Mutating a minibinder against a GAF domain-containing protein

The target is a GAF domain-containing protein: MIDDLPVMIPDAAEKRARYGAARERLHALWAGEPDAIARMAGAACVLHEAMPHAFWTGFYRVVGGGLVIGPYQGTPGCSRIGWGKGVCGTAWASGETQVVADVHAFPGHIACDGRAESEIVVPVKDGRGTVVAVFDVDSAEKAAFDEVDREELERIFAGWG

The starting minibinder is: NHNHHHQEEVMEEIAYLKEELAEAKERLAELQAEMASGKGDEETKEDIEDSKEAIAHLIKQLEKAKAEL

Predicted complex (target, then binder):
Amino acid sequence: MIDDLPVMIPDAAEKRARYGAARERLHALWAGEPDAIARMAGAACVLHEAMPHAFWTGFYRVVGGGLVIGPYQGTPGCSRIGWGKGVCGTAWASGETQVVADVHAFPGHIACDGRAESEIVVPVKDGRGTVVAVFDVDSAEKAAFDEVDREELERIFAGWG
Amino acid sequence: NHNHHHQEEVMEEIAYLKEELAEAKERLAELQAEMASGKGDEETKEDIEDSKEAIAHLIKQLEKAKAEL
């Protein structure tokens, strides 16, 4: 870590500005696009660029009672995650955003990539409130995600359905 | 009117939940067949338990949605 120049975690104002630009971009990309995979691919791309401290940004889709990896940016992750397993499975099962300041303190954390130190997972809900996917972001820095990330990402994905 | 749209939304959710439940049951049967054939391992056993929990959750959500009709 000392010989790696860390990517600076944006402060609250910079986070809000980056998320605002991303939301505008996604509104344009999602307009007239009904296909979920196309929407997810665009969101992974746009949001990965908005979060320079993240090494993985992507989706897990609810398929047949489990989570299956969807579009993402970064290195390969786990292909499948069970209901209630890890941060992603917990977000799915609870229907609530998981903001994890230290993955090593999260009971049952699944280390798909050993670099992960903090994580945020946002459930993606259809218009009826059913979780159809989770949006997952991993950082090699502890406490990279906070209430600003929760608020802004929830606002972005409120427009999904 | 709002009652008509609400009932249409609930019926759509019921249809979705029934489809997901059927897929989850099919997945569970596949995992159980894998164990029965001798091809399963500890991950397969964990997947079976996860699948059973997901099915229980879907059943509860389906019951909740049906109660809204």

All structures and binding outcomes here are computed, so experiments could tell a different story.

Will the target be bound less tightly after the binder mutation A24Q? Yes, less tightly, by prediction. A small side chain in helix 1 becomes a longer, polar one, but neither version can be placed reliably on the target, so contacts offer no explanation. The starting design remains the reference, the best design so far, on which each round builds.

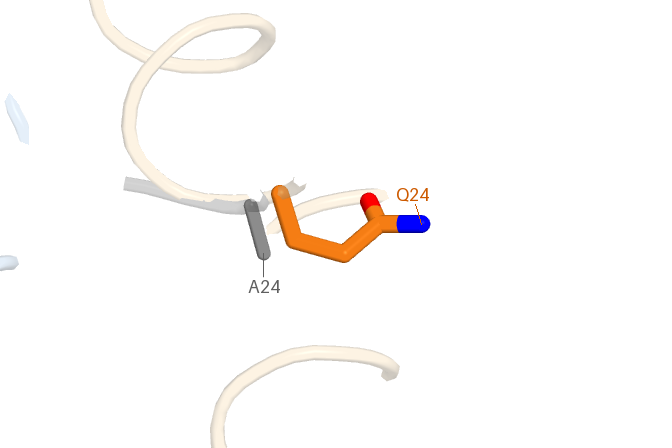
A24Q, with the old binder laid onto the new pose, has its old side chain in gray and its new one in orange, while target residues, blue in the close-ups, are too distant to appear. Here and below, any dashes link polar atoms that lie close in one sampled model; a bond that most other predictions lack is treated as absent in the text.

Does E23Q give the target a stronger partner than the reference? No, a roughly equivalent one is predicted. Removing this negative charge from helix 1 leaves the binding mode uncertain, and the mutation is not kept.

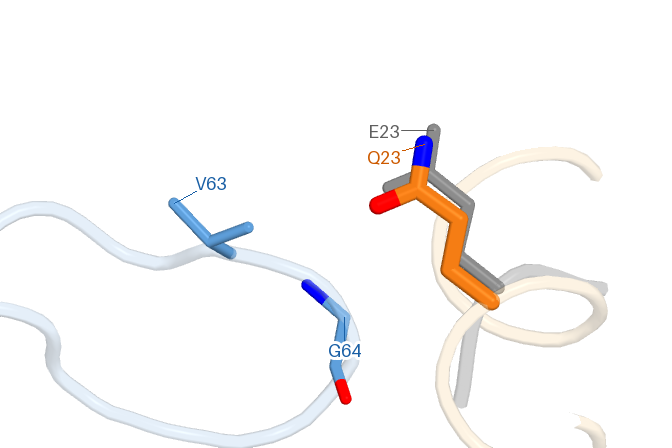
E23Q is shown with target V63 and G64.

Should E20D be avoided? Yes, predicted binding drops. Aspartate keeps the charge at this helix 1 position but is one carbon shorter. Reach may therefore matter, though there is no dependable pose to confirm it. E20 stays.

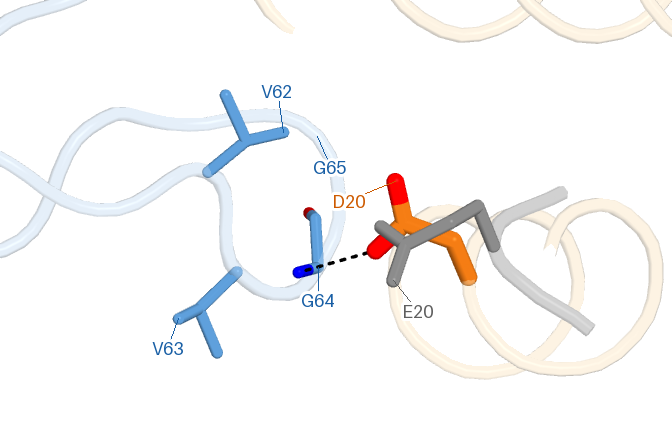
E20D is shown with target V62, V63, G64 and G65.

Is the interaction likely to be reinforced by E20H? No, it is predicted to be undermined. A flexible acid gives way to a mostly neutral ring, and with the pose still unresolved, the cause is unclear. The reference is unchanged.

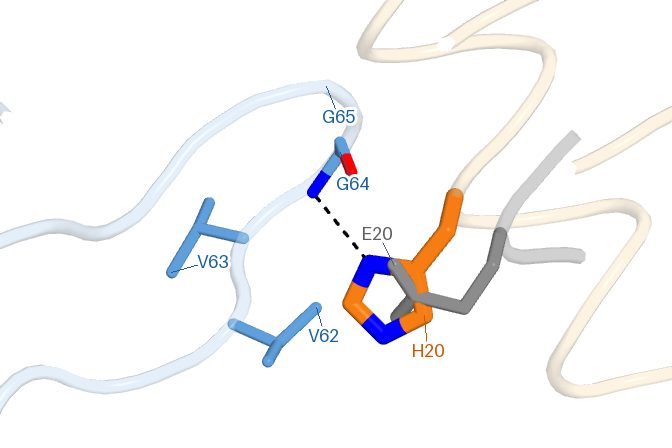
E20H is shown with target V62, V63, G64 and G65.

Does the binder bind the target better with S51T? Yes, better in the model, and the complex now takes on a credible pose. Yet T51, in binder helix 2, makes no lasting contact with the target. Its added methyl group may act indirectly, perhaps by changing how the helices pack. S51T is carried forward.

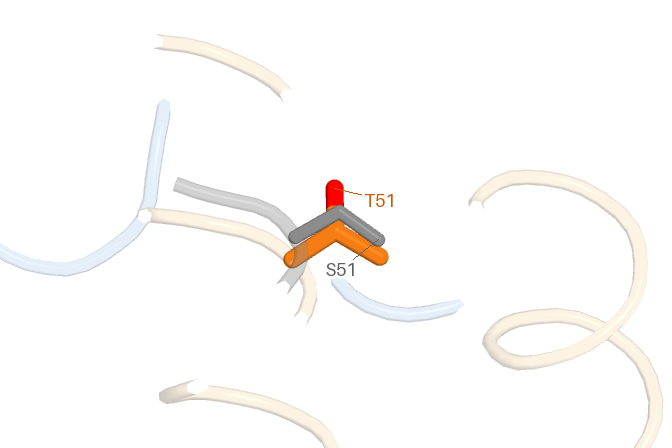
S51T is shown with no target residue near enough to draw.

For binding to the target, is the Y16F variant an upgrade or a downgrade? A predicted downgrade. Y16, in binder helix 1, rests against target V132, and without its hydroxyl the pose becomes uncertain again. That nonpolar contact does not explain why the hydroxyl would matter. The reference keeps Y16.

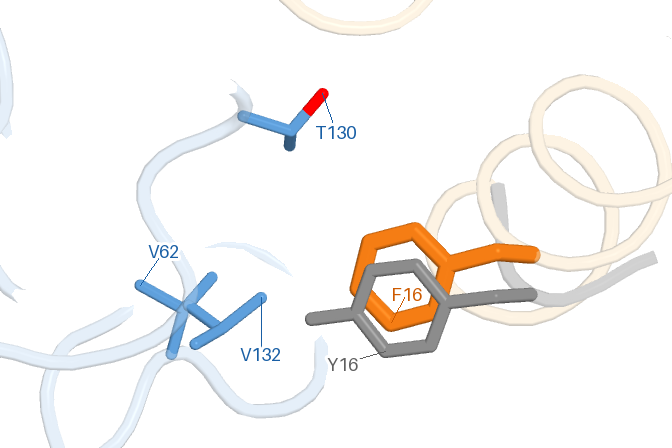
Y16F is shown with target V62, T130 and V132.

Will the target be bound less tightly after E53G? No, it is expected to be bound more tightly. E53, in binder helix 2, lies against target W83, which glycine only grazes. Meanwhile binder D50 gains contact with target G82, and binder A54 with target W92. Glycine usually costs helix stability, but removing the side chain may let this helix settle closer to the target. E53G joins S51T in the reference.

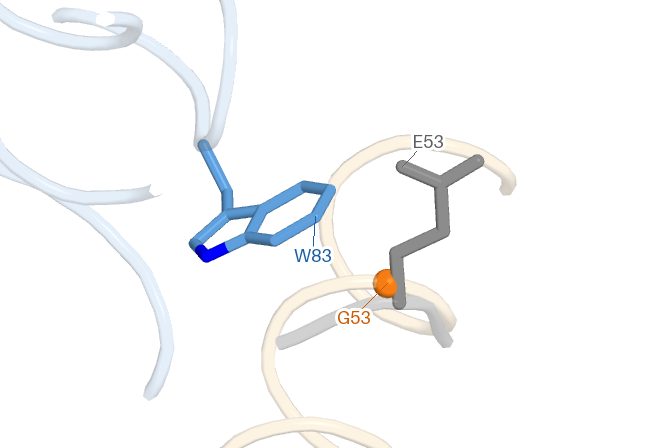
E53G is shown with target W83.

Does D50S make the binder a stronger partner for the target? Yes, a stronger one is predicted. D50, in binder helix 2, touches target G82 and K85 and forms a salt bridge with the lysine. Serine gives up the bridge but keeps both contacts, and binder R27 no longer sits near the like charge of target R80. A small neutral side chain may fit this loop better, or reduced repulsion may help. D50S is kept.

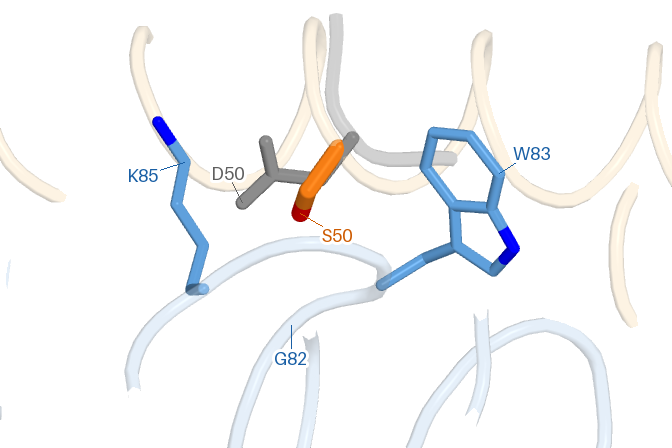
D50S is shown with target G82, W83 and K85.

Should E13S be avoided in this reference? Yes, computed binding drops. E13, in binder helix 1, leans on target R128 and hydrogen bonds to target T130, although it lies near the negative charge of target D126. Serine removes that repulsion and still meets R128, but loses the hydrogen bond, which may be the greater cost. The reference stands.

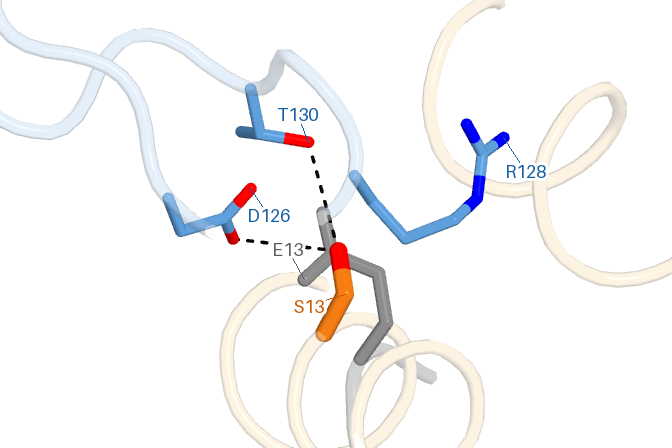
E13S is shown with target D126, R128 and T130.

Is the interaction likely to be reinforced by A54L? No, it is predicted to be badly undermined. A54, in binder helix 2, nestles against target G65 and W83. Leucine touches both as well as target W92, and new contacts include a salt bridge from binder D47 to target K85. However, binder E13 loses its hydrogen bond to target T130, and binder Y16 leaves target V132. The extra bulk seems to pry part of helix 1 away, and alanine is retained.

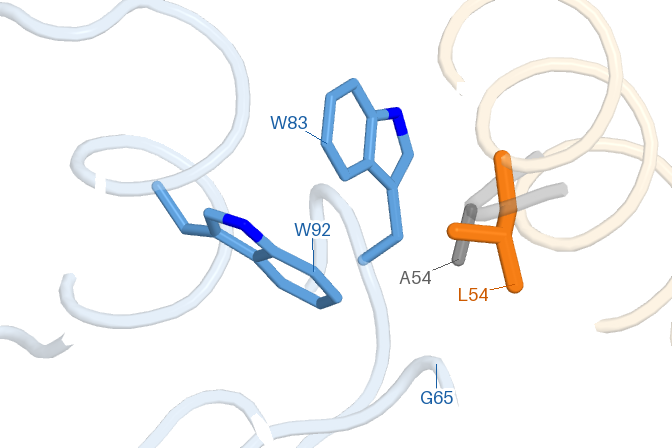
A54L is shown with target G65, W83 and W92.

Does the binder bind better with E23R/A24I/E68P? No, far worse in the model. In binder helix 1, position 23 only brushes the loop around target G64 before and after, while I24 meets target G65 more fully than alanine does. At the end of helix 2, proline removes the salt bridge from binder E68 to target R128. The binder shifts, gaining some contacts while its E13 loses target R128 and T130. Releasing that loop may be the cost, but no single mutation can be blamed, and none is kept.

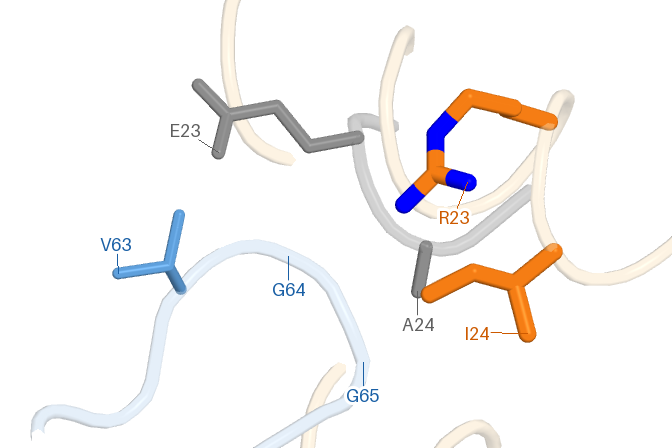
E23R/A24I is shown with target V63, G64 and G65.

Is the H57I variant an upgrade or a downgrade for binding? A large predicted downgrade. H57, in binder helix 2, lies against target W83, and with isoleucine no reliable pose remains. A flat ring probably suits the tryptophan in a way that a branched aliphatic chain cannot. H57 stays.

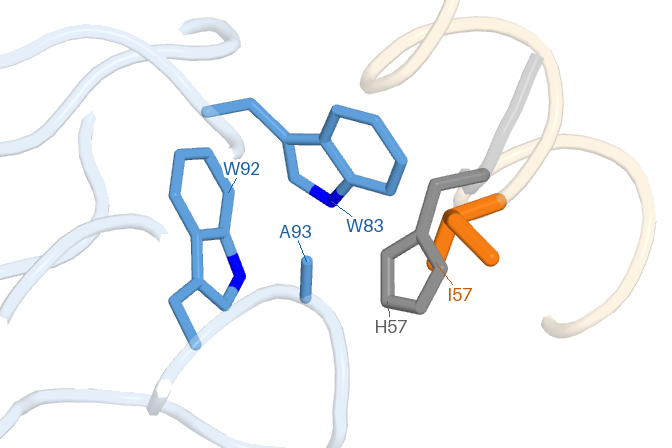
H57I is shown with target W83, W92 and A93.

Will the target be bound less tightly after E20T/A54Q/H57S? Yes, far less tightly, by prediction. In the reference, binder E20 hydrogen bonds to the backbone of target G64, while binder A54 and H57 both contact target W83. With all three replaced, the binder cannot be placed with confidence. Each position has been sensitive in earlier rounds, so any could contribute. The set is discarded.

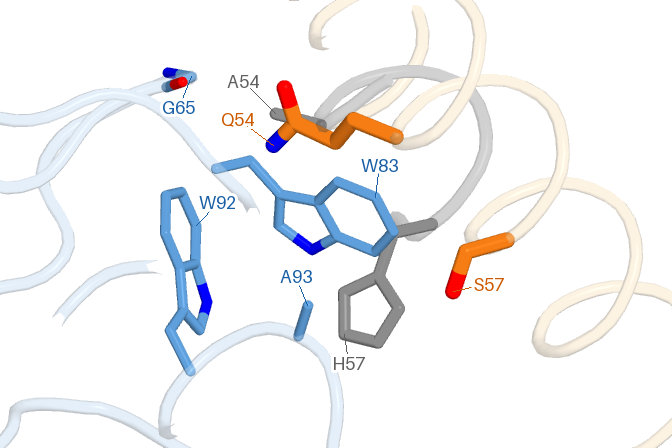
A54Q/H57S is shown with target G65, W83, W92 and A93.

Does G53W give the target a stronger partner than the reference? No, a weaker one is expected. The new tryptophan presses against target W83, which glycine hardly reaches, but binder S50 loses contact with target K85. Glutamate and tryptophan both touch W83 more and both fare worse than glycine, suggesting that this spot needs clearance. G53 remains.

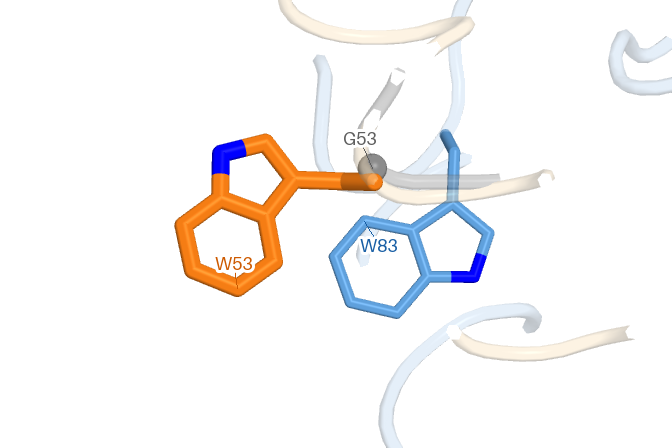
G53W is shown with target W83.

Should Y16F be avoided now that the reference includes E53G/D50S? Yes, modelled binding drops again. This time the pose holds and either ring rests on target V132, so the contacts do not explain the loss. The reference is unchanged.

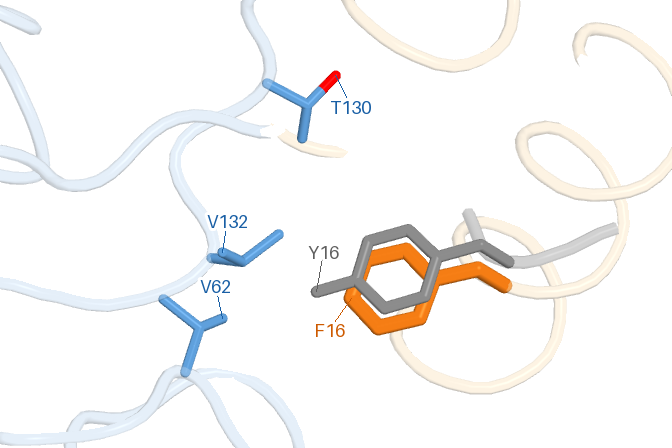
Y16F is shown with target V62, T130 and V132.

Is the interaction likely to be reinforced by V10F/A54W/Q61Y? No, it is predicted to be severely undermined. Binder position 10, in helix 1, only skims target R128 either way, and position 61, in helix 2, loses its faint contact with target T130. Binder W54 spreads across target G64, G65, W83 and W92, the pose moves, and binder E13 parts from target R128 and T130. The resemblance to A54L points to crowding at position 54, although this round does not isolate it. All three are dropped.

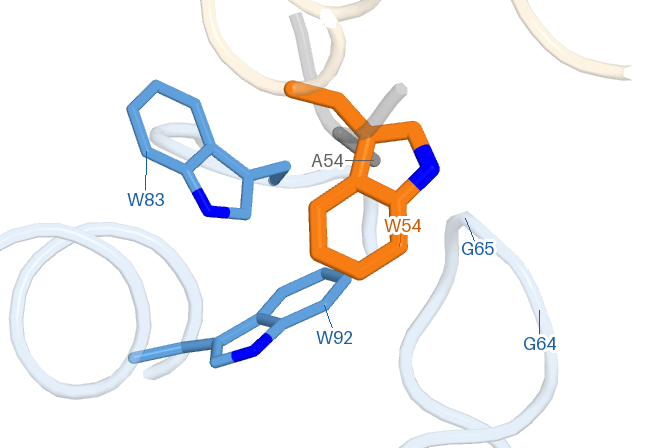
A54W is shown with target G64, G65, W83 and W92.

Does the binder bind the target better with H6Y/E13S/Y16F? Yes, far better, according to the prediction. All three lie in binder helix 1. Y6 lies against target R128, which histidine scarcely reaches. S13 keeps its contact with R128 and hydrogen bonds to both target D126 and T130, replacing a like-charge encounter with a favorable one. F16 touches target V62 and T130 in addition to V132. Binder E9, V10 and L17 also gain contacts, with target G127, R128 and T130 respectively.

E13S and Y16F each hurt alone, so their effects appear to depend on their neighbors, perhaps because the three together let the helix lie closer to the target loop. H6Y is not tested alone and cannot take sole credit. The trio enters the reference.

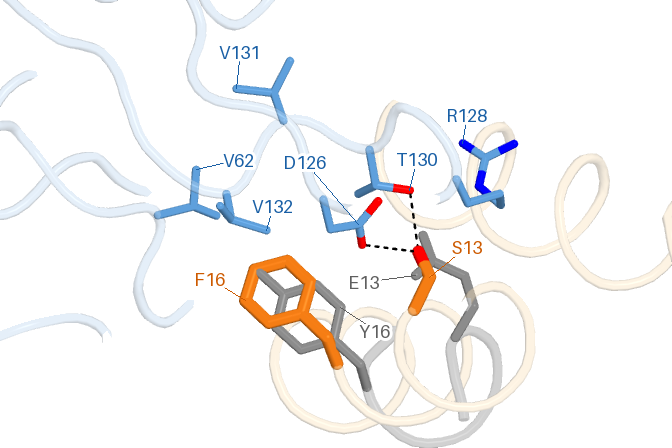
E13S/Y16F is shown with target V62, D126, R128, T130, V131 and V132.

For binding to the target, is the Q61R variant an upgrade or a downgrade? A steep downgrade is predicted. Binder Q61 now hydrogen bonds to target R128. Arginine bonds instead to target T130 and the backbone of target R128 and G129. Binder Y6 gains a hydrogen bond to R128, but binder A65 and E68 stop packing against it. A longer, positive side chain may disturb the fit around the target's arginine despite the added bonds. Q61 stays.

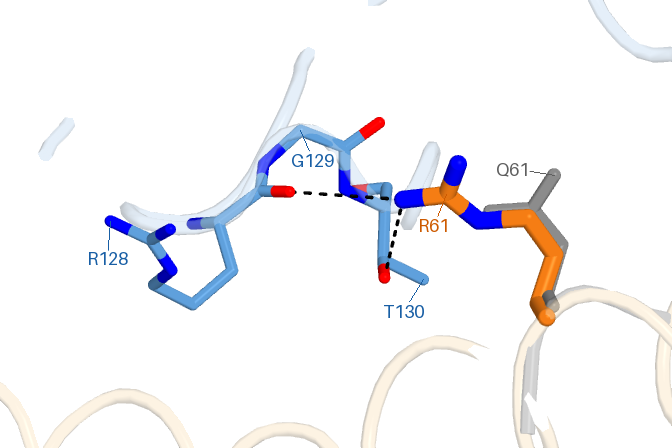
Q61R is shown with target R128, G129 and T130.

Will the target be bound less tightly after E20K? Yes, much less tightly in the model. Binder E20 touches target V63 and hydrogen bonds to the backbone of target G64, whereas lysine only rests on target V62. Binder E23 picks up a bond to G64, but binder Q61, A65 and E68 lose contacts with target R128. Since aspartate and histidine also lose here, the position probably needs both the reach and the carboxylate of glutamate. The mutation is rejected.

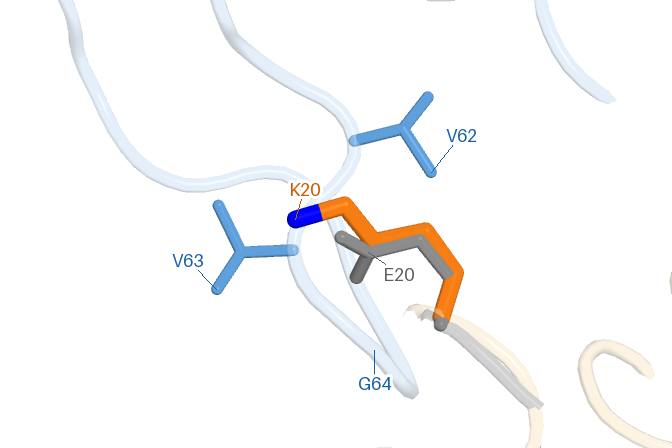
E20K is shown with target V62, V63 and G64.

The best design overall, predicted to bind far better than the start and with a confidently modelled interface, carries H6Y/E13S/Y16F/D50S/S51T/E53G: NHNHHYQEEVMESIAFLKEELAEAKERLAELQAEMASGKGDEETKEDIESTKGAIAHLIKQLEKAKAEL

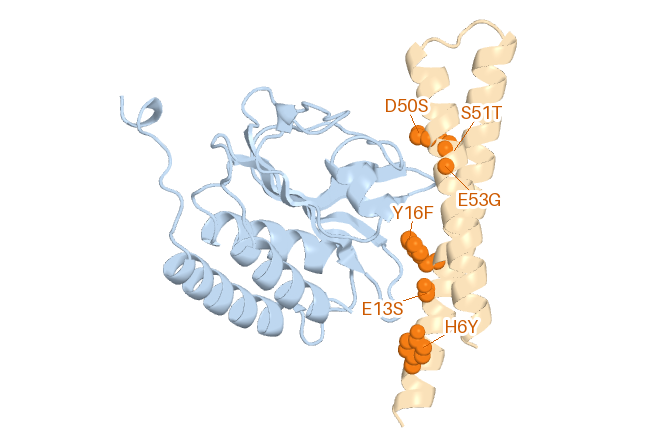
The final complex has the target in pale blue and the binder in pale orange, with side chains that differ from the start as orange spheres.

The predictions favor a binder that holds the target's D126 to T130 loop with both helices. From helix 1, Y6 and V10 meet target R128, a small polar S13 bonds to target D126 and T130, and nonpolar F16 and L17 cover T130, with F16 extending to target V62 and V132. S13 and F16 are favored only as part of the set with Y6. From helix 2, a neutral hydrogen-bonding Q61, a small A65 and an acidic E68 also gather around target R128.

Elsewhere the predictions favor glutamate at binder position 20 for the backbone of target G64, a histidine ring at 57 against target W83, and small side chains at 50, 53 and 54, with threonine at 51 apparently helping indirectly. They disfavor bulk at 53 or 54, glutamine at 24, a positive charge at 20 or 61, and losing the ring at 57. Extra contacts near target W83 are not expected to pay off when they come with a looser hold on the loop around target R128.